Mutating a nanobody against a Paenibacillus DUF7667 family protein

Target, a DUF7667 family protein from Paenibacillus (possibly one domain of it): MAIMIHPVQRRLAELTIKMLQGGLNLFEASEMMHCLRANADLVQKIDGYKEAAYAAQCNEQMDLVMHFSQKLDEMEAKCT

Starting nanobody: EVQLVESGGGLVQAGGSLRLSCVASGIDIATNTNAWYRQPPGNERDWVATIFKDRAVYADSVKGRFTVSRDNAKNTLYLQMNSLEPEDTATYYCWDFDDDIWGQGTLVTVSS

Predicted starting complex, target first:
């Protein structure tokens, strides 16, 4: 199974390495703050769809299970 | 400018009812997936309910007591809370999955 990395995670890793090697300029620091916020939003969205899908499954609402699962698949498809 | 604004919070006695509103502006939430979350004092934010179209799913702790609904003409998400308990005390937030937008929150305090 291939390990998937979201573009936000990849950029955050790049900026973190730069920071540790010599610091970030003002533009890079601003970009890092943006990536931190984007990462928090991404995690919240993934967890939210999983919770909704689980609740839908418990209620046997299979159309909702498929819908929320499709949303999770779309987010995974953005990963490389 | 995109915003979600919650309202309707306040102090209510245990066993009481309260309806929260979340008004969206700058986006149309009609086809979006929306949710309510809550953050009890000093605790992490917990999922409450999610709605897509006319279908909703609920956390076990609120199932049967809370009802989420949406008025697309008013671009507004609602949370009807019945049989409130002190454990429901929290700041309630609405969330839009499609646009990654939180509201500012509305405080609900349930007294015993």
């Amino acid at each position: 199974m291939a390990i998937m990395i979201h573009p936000v995670q990849r950029r955050l890793a790049e900026l973190t390495i730069k920071m540790l090697q010599g610091g970030l300029n003002l533009f890079e620091a601003s970009e890092m703050m943006h990536c931190l916020r984007a990462n928090a939003d991404l995690v919240q969205k993934i967890d939210g769809y999983k919770e909704a899908a689980y609740a839908a499954q418990c209620n046997e609402q299979m159309d909702l299970v498929m819908h929320f699962s499709q949303k999770l698949d779309e987010m995974e498809a953005k990963c490389t | 400018e995109v915003q979600l604004v919650e309202s309707g919070g306040g102090l209510v006695q245990a066993g009481g009812s309260l309806r929260l509103s979340c008004v969206a502006s700058g986006i149309d939430i009609a086809t979006n997936t929306n949710a309510w979350y809550r953050q009890p004092p000093g605790n992490e934010r917990d999922w409450v309910a999610t709605i897509f179209k006319d279908r909703a799913v609920y956390a076990d702790s609120v199932k049967g007591r809370f009802t989420v609904s949406r008025d697309n003409a008013k671009n507004t998400l609602y949370l009807q809370m019945n049989s409130l308990e002190p454990e429901d005390t929290a700041t309630y937030y609405c969330w839009d999955f499609d646009d990654d937008i939180w509201g500012q929150g509305t405080l609900v305090t349930v007294s015993s």

The site was mostly helical. The nanobody's CDR3 loop met a polar patch at target Asp41, Gln44 and Lys45, and reached Gly48 and Tyr49. CDR2 covered a largely nonpolar stretch of target Ala52, Ala55, Ala56, Leu64, His67 and Phe68, with framework residues adding further contacts. Numbering is sequential along each chain, not by an antibody scheme.

All structures and binding effects here were computed, and none was measured. Each candidate carried several nanobody mutations and was compared with the template, the best design up to that point.

1. Thr33 to Leu, Thr50 to Leu and Phe52 to Leu came first. Thr33 had only grazed target Tyr49, His67 and Phe68, Thr50 had rested on target Ala52, and Phe52 on target Leu64, His67 and Phe68. Predicted binding was far weaker. No reliable complex emerged, so the cause was unclear, though leucine offers neither threonine's hydroxyl nor phenylalanine's flat ring.

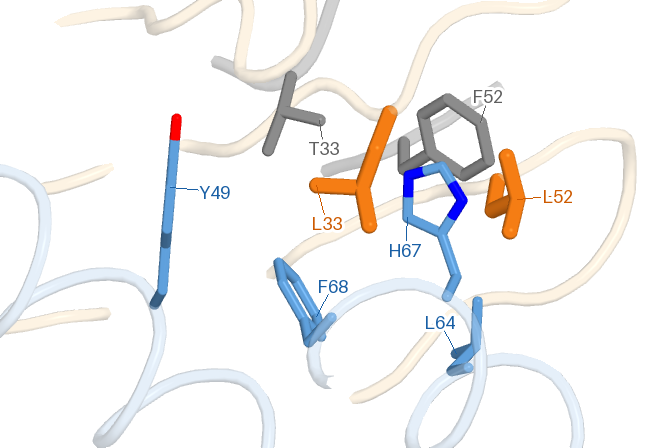
Phe52 to Leu and Thr33 to Leu near target Tyr49, Leu64, His67 and Phe68, with old side chains gray, new ones orange and target residues blue. Here and below, any dashes link polar atoms that lie close in one sampled model; the description keeps to bonds found in a majority of the models.

2. This candidate combined Phe52 to Ser, Tyr58 to Trp and Phe97 to Tyr. Phe52 had lain against target Leu64, His67 and Phe68, and Tyr58 had brushed target Ala55. Phe97 had covered target Lys45, Gly48 and Tyr49, its backbone hydrogen-bonded to Lys45. The set was predicted to be damaging. Ser52 hydrogen-bonded to His67 but gave up the packing, Tyr97 packed only on Tyr49, and Trp58 remained peripheral. Lost nonpolar contact probably outweighed the gains.

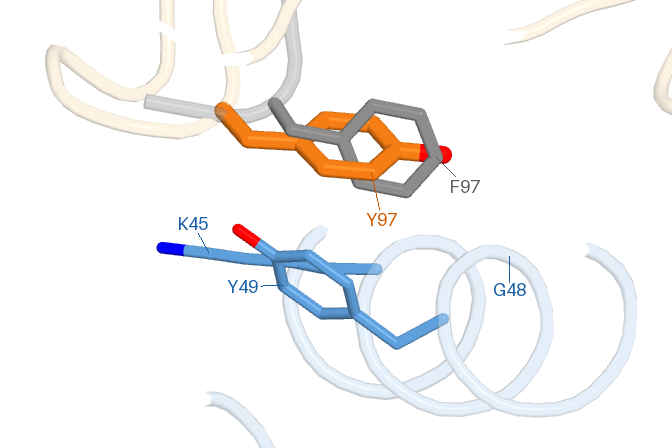
Phe97 to Tyr beside target Lys45, Gly48 and Tyr49.

3. Next came Thr33 to Trp, Thr50 to Ile and Arg55 to Tyr. Thr33 had made only glancing contact, Thr50 had touched target Ala52, and Arg55 had leaned on target Leu64 while forming a salt bridge with target Asp63. Much weaker binding was predicted. The placement was uncertain, but larger side chains at 33 and 50 may have crowded the interface.

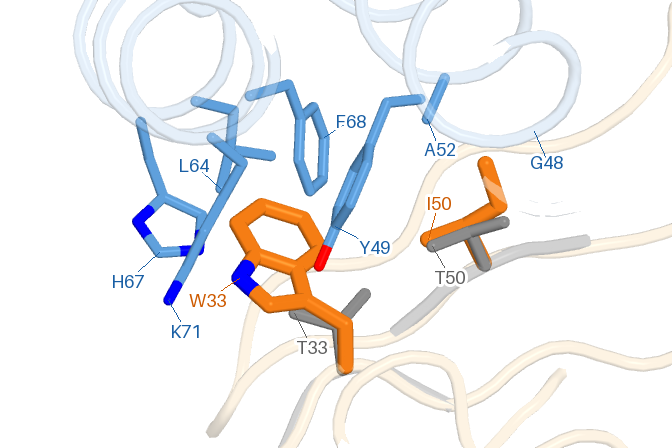
Thr33 to Trp and Thr50 to Ile, overlaid on the template's pose near target Tyr49, Ala52, His67 and Phe68.

4. Thr33 to Asp, Arg55 to Ala and Phe97 to Ile altered the loose contact with target Tyr49 and His67, the salt bridge to target Asp63, and the ring over target Lys45, Gly48 and Tyr49. Predicted binding was stronger, and this became the template. Asp33 packed against Tyr49 and His67 and hydrogen-bonded to both, plausibly because a short carboxylate suits their polar groups. Nanobody Ala55 still touched target Leu64, and Ile97 kept the backbone bond to Lys45. Elsewhere, nanobody Asp98 gained a salt bridge to target Lys71, and the backbone of nanobody Ala56 bonded to target Gln61. No mutation could be credited alone.

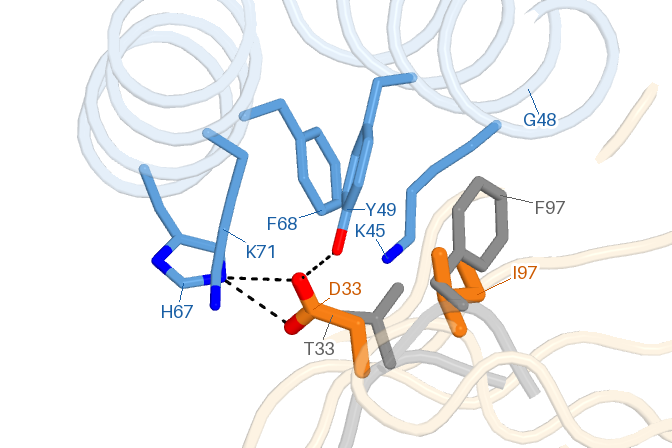
Phe97 to Ile and Thr33 to Asp with target Lys45, Tyr49 and His67.

5. The nanobody received Ala56 to Asn, Val57 to Leu and Trp95 to Phe. Its Ala56 had bonded to target Gln61, Val57 had sat on target Ala52, Ala55, Ala56 and Phe68, and Trp95 on target Gln44 and Lys45. These mutations were predicted to be severely damaging. Without a trustworthy complex, a disturbed fit against the target's alanines was only one possible reason.

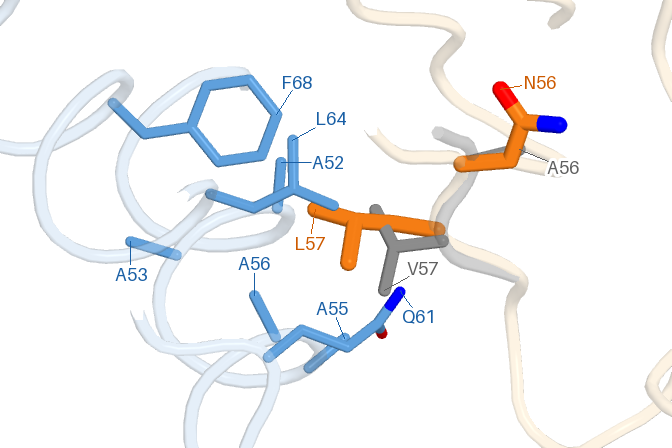
Val57 to Leu and Ala56 to Asn, overlaid on the template's pose near target Ala52, Ala55, Ala56 and Gln61.

6. Asp33 to Glu, Phe52 to Tyr and Asp98 to Ser were tried together. Asp33 had bonded to target Tyr49 and His67, Phe52 had contacted target Leu64 and His67, and Asp98 had paired with target Lys71. Predicted binding fell sharply. Glu33 and Tyr52 kept their predecessors' contacts, but Ser98 held none, and nanobody Ile97 lost its hold on target Lys45. Removing the salt bridge may have loosened CDR3.

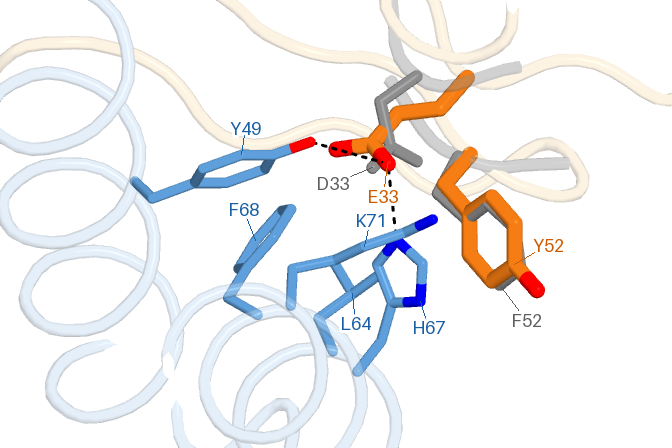
Asp33 to Glu and Phe52 to Tyr among target Tyr49, Leu64, His67 and Phe68.

7. Asp33 to Asn, Ala55 to Ile and Val57 to Ser changed the nanobody's contacts with target Tyr49 and His67, with Leu64, and with the alanine patch and Phe68, respectively. The prediction was for far weaker binding. No dependable arrangement was found, although losing the charge at 33 or putting a hydroxyl on a nonpolar patch could have contributed.

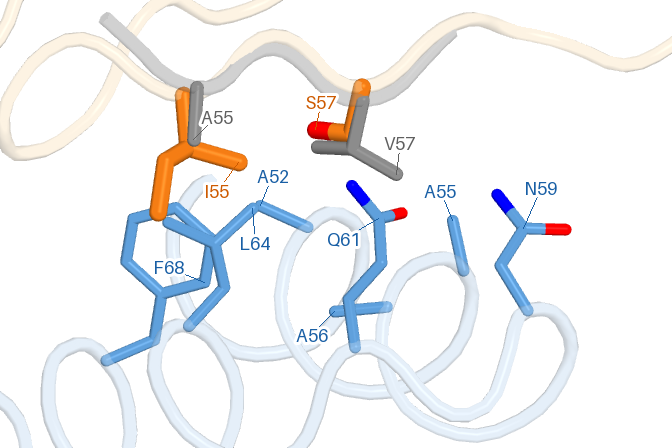
Val57 to Ser and Ala55 to Ile, overlaid on the template's pose near target Ala52, Ala55, Ala56 and Leu64.

8. This candidate carried Phe52 to His, Ile97 to Phe and Asp100 to Leu. Phe52 had touched target Leu64 and His67, and Ile97 target Lys45 and Tyr49. Asp100 had lain against the like charge of target Asp41. The combination was predicted to be advantageous and became the template. His52 packed on target Leu64, His67 and Phe68 and hydrogen-bonded to His67, while the restored Phe97 again covered target Gly48. Leu100 rested on Asp41 and Lys45. Relief of charge repulsion and a ring able to hydrogen-bond were both likely benefits, though neither was isolated.

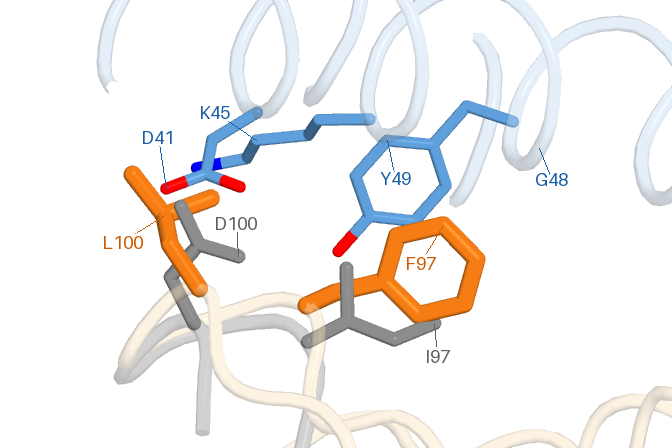
Ile97 to Phe and Asp100 to Leu beside target Asp41, Lys45, Gly48 and Tyr49.

9. Asp28 to Thr, Asn32 to Asp and Lys53 to Glu involved residues with no lasting target contact. They were predicted to be tolerated, with binding about the same, and the template stayed. The replacements made no steady contacts either, which probably explained why the charge changes mattered little.

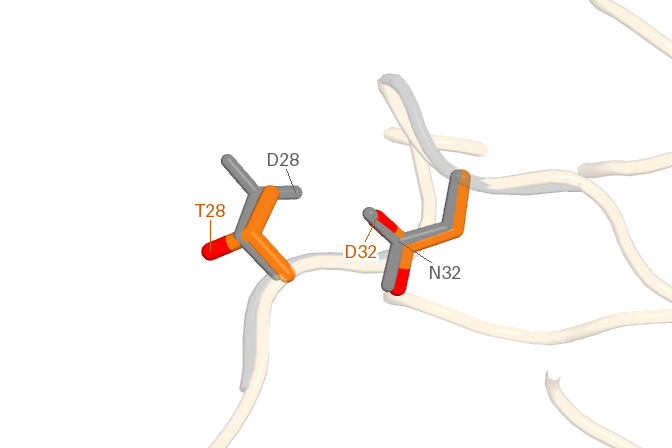
Asp28 to Thr and Asn32 to Asp, with no target residue close enough to draw.

10. Asp33 to Ile, His52 to Leu and Ala56 to Asp followed. Asp33 had bonded to target Tyr49 and His67, His52 to His67, and the nanobody's Ala56 backbone to target Gln61. Predicted binding was much weaker. The complex could not be modelled with confidence, but neither Ile33 nor Leu52 could have supplied a side-chain hydrogen bond.

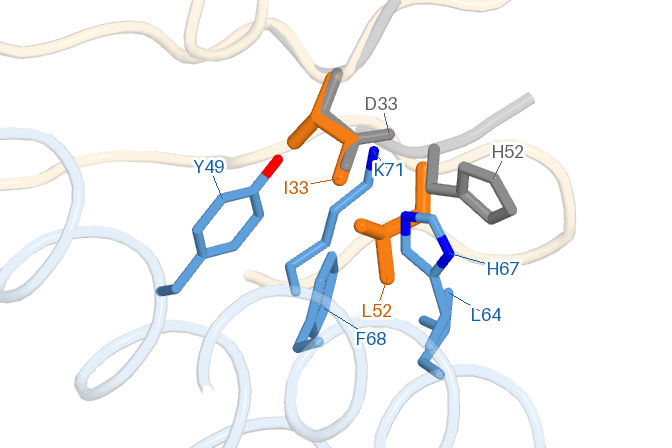
Asp33 to Ile and His52 to Leu, overlaid on the template's pose near target Tyr49, Leu64, His67 and Phe68.

11. Asp33 to Pro and His52 to Ser replaced both partners of target His67, while Trp95 to Tyr changed the ring on target Gln44 and Lys45. A large loss of binding was predicted. No convincing complex formed in the model. Proline may have strained CDR1, and the smaller residues at 52 and 95 offered less packing surface.

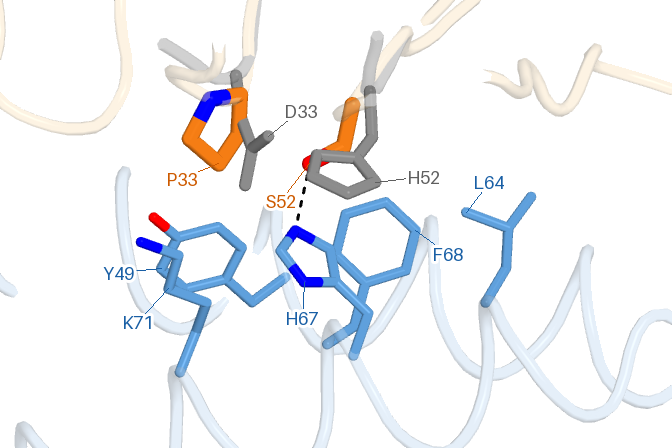
Asp33 to Pro and His52 to Ser with target Tyr49, Leu64, His67 and Phe68.

12. His52 to Leu, Val57 to Trp and Phe97 to Tyr altered the residues lying, respectively, on target Leu64, His67 and Phe68, on the alanine patch, and on Lys45, Gly48 and Tyr49. The candidate was predicted to bind far more weakly. Its position was unresolved, though tryptophan may have been too bulky for valine's place.

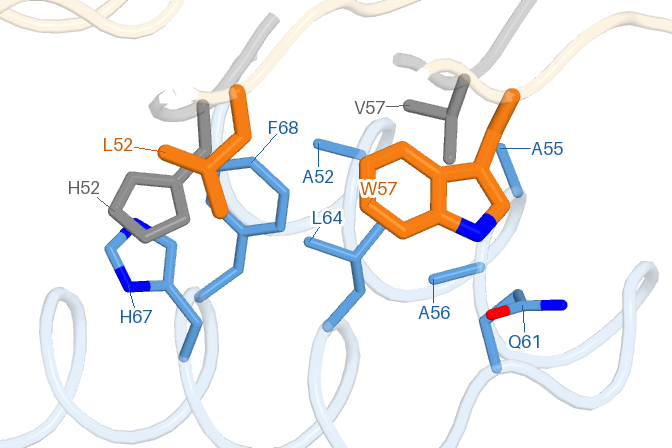
Val57 to Trp and His52 to Leu near target Ala52, Ala55, Ala56, Leu64 and His67.

13. Here His52 to Leu was joined by Phe97 to Val and Leu100 to Tyr. His52 had bonded to target His67, Phe97 had spanned target Lys45, Gly48 and Tyr49, and Leu100 had touched target Asp41 and Lys45. The predicted effect was highly damaging. Leu52 and Tyr100 preserved the packing, but the His67 bond vanished, and Val97 lost both Gly48 and the backbone bond to Lys45. Packing alone apparently could not replace those hydrogen bonds.

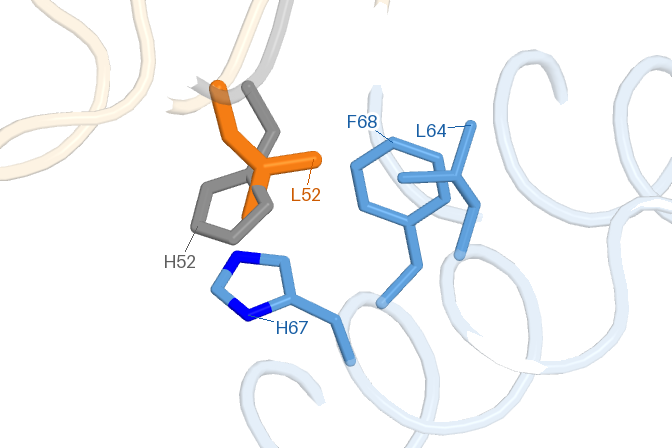
His52 to Leu against target Leu64, His67 and Phe68.

14. Thr31 to Gly, Asn34 to Leu and Asp99 to Asn changed loop residues that had not consistently touched the target. Predicted binding was essentially unchanged, and the template was kept. The new residues also lacked steady contacts, suggesting that these positions had little part in recognition.

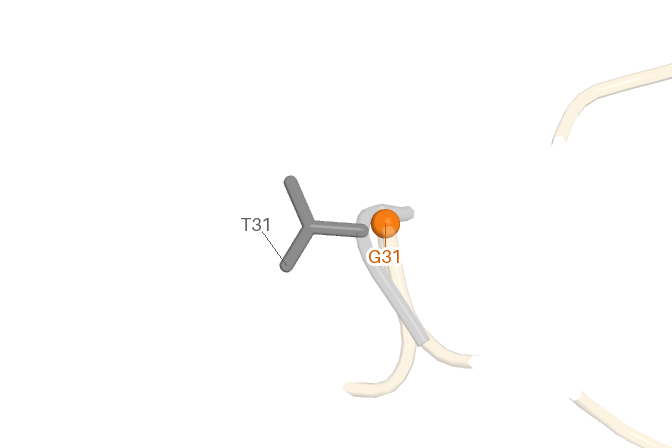
Thr31 to Gly, with no target residue within drawing range.

15. Asp33 to Glu, Val57 to Phe and Phe97 to Gly affected the bonds to target Tyr49 and His67, the fit on the alanine patch, and the cover over target Lys45, Gly48 and Tyr49. Binding was predicted to be far weaker, with no reliable placement. Glu33 had preserved its contacts in candidate 6, so added bulk at 57 and the missing ring at 97 were also suspects.

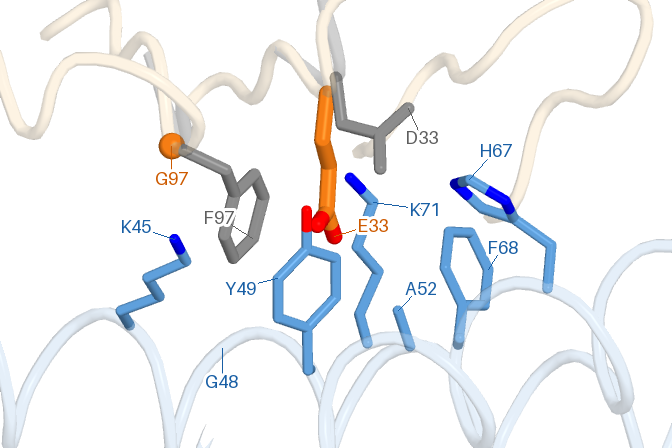
Asp33 to Glu and Phe97 to Gly, overlaid on the template's pose near target Lys45, Gly48, Tyr49 and His67.

16. Asp33 to Gly, Tyr58 to His and Phe97 to Ser were combined. Asp33 and Phe97 had both contacted target Tyr49, among other residues, while Tyr58 had skimmed target Ala55. Predicted binding dropped steeply. The model gave no credible complex, perhaps because glycine and serine left Tyr49 with little to pack against.

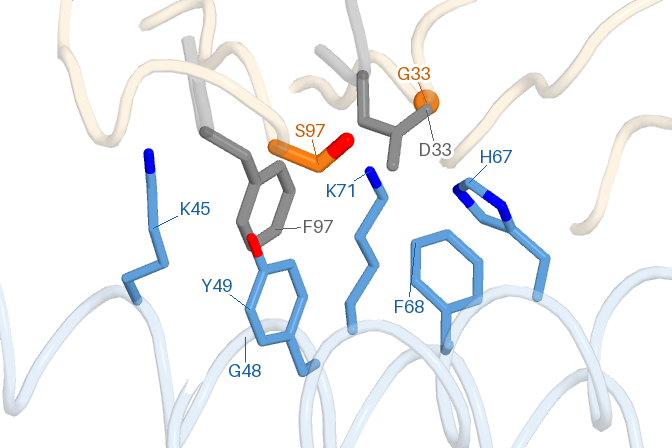
Phe97 to Ser and Asp33 to Gly with target Lys45, Gly48, Tyr49 and His67.

Candidate 8 was the best overall, with a confidently modelled interface and far stronger predicted binding than the start. It retained Thr33 to Asp, Phe52 to His, Arg55 to Ala and Asp100 to Leu, with Phe97 restored.

Final nanobody: EVQLVESGGGLVQAGGSLRLSCVASGIDIATNDNAWYRQPPGNERDWVATIHKDAAVYADSVKGRFTVSRDNAKNTLYLQMNSLEPEDTATYYCWDFDDLIWGQGTLVTVSS

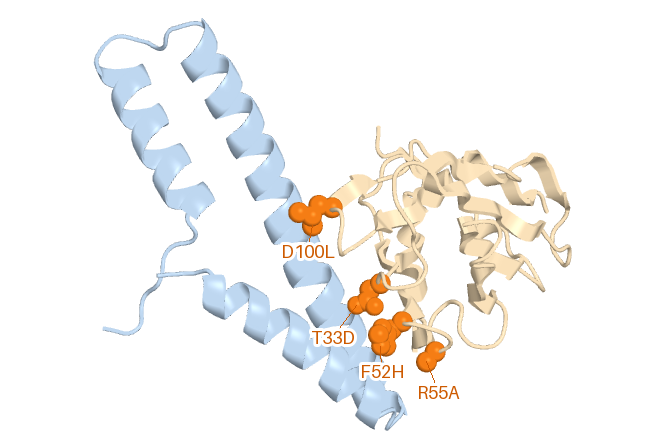
The whole final complex, with the target pale blue, the nanobody pale orange and side chains that differ from the start as orange spheres.

The predictions favored polar partners that also packed closely around target Tyr49 and His67: a short acid at nanobody position 33 and a hydrogen-bonding ring, histidine, at 52. Over the target's alanines, they favored compact Thr50 and Val57. In CDR3, they favored Trp95 on target Gln44 and Lys45, Phe97 across Lys45, Gly48 and Tyr49, an acid at 98 facing target Lys71, and uncharged leucine at 100 beside target Asp41. Framework Tyr37, Trp47, Lys63 and Trp102 completed the interface, while positions 28, 31, 32, 34, 53 and 99 tolerated the changes tried.

Although mutations were only tested in groups, the predictions argued against added bulk at 50 or 57, nonpolar replacements at 33, leucine at 52, very small residues at 97, and a negative charge next to target Asp41.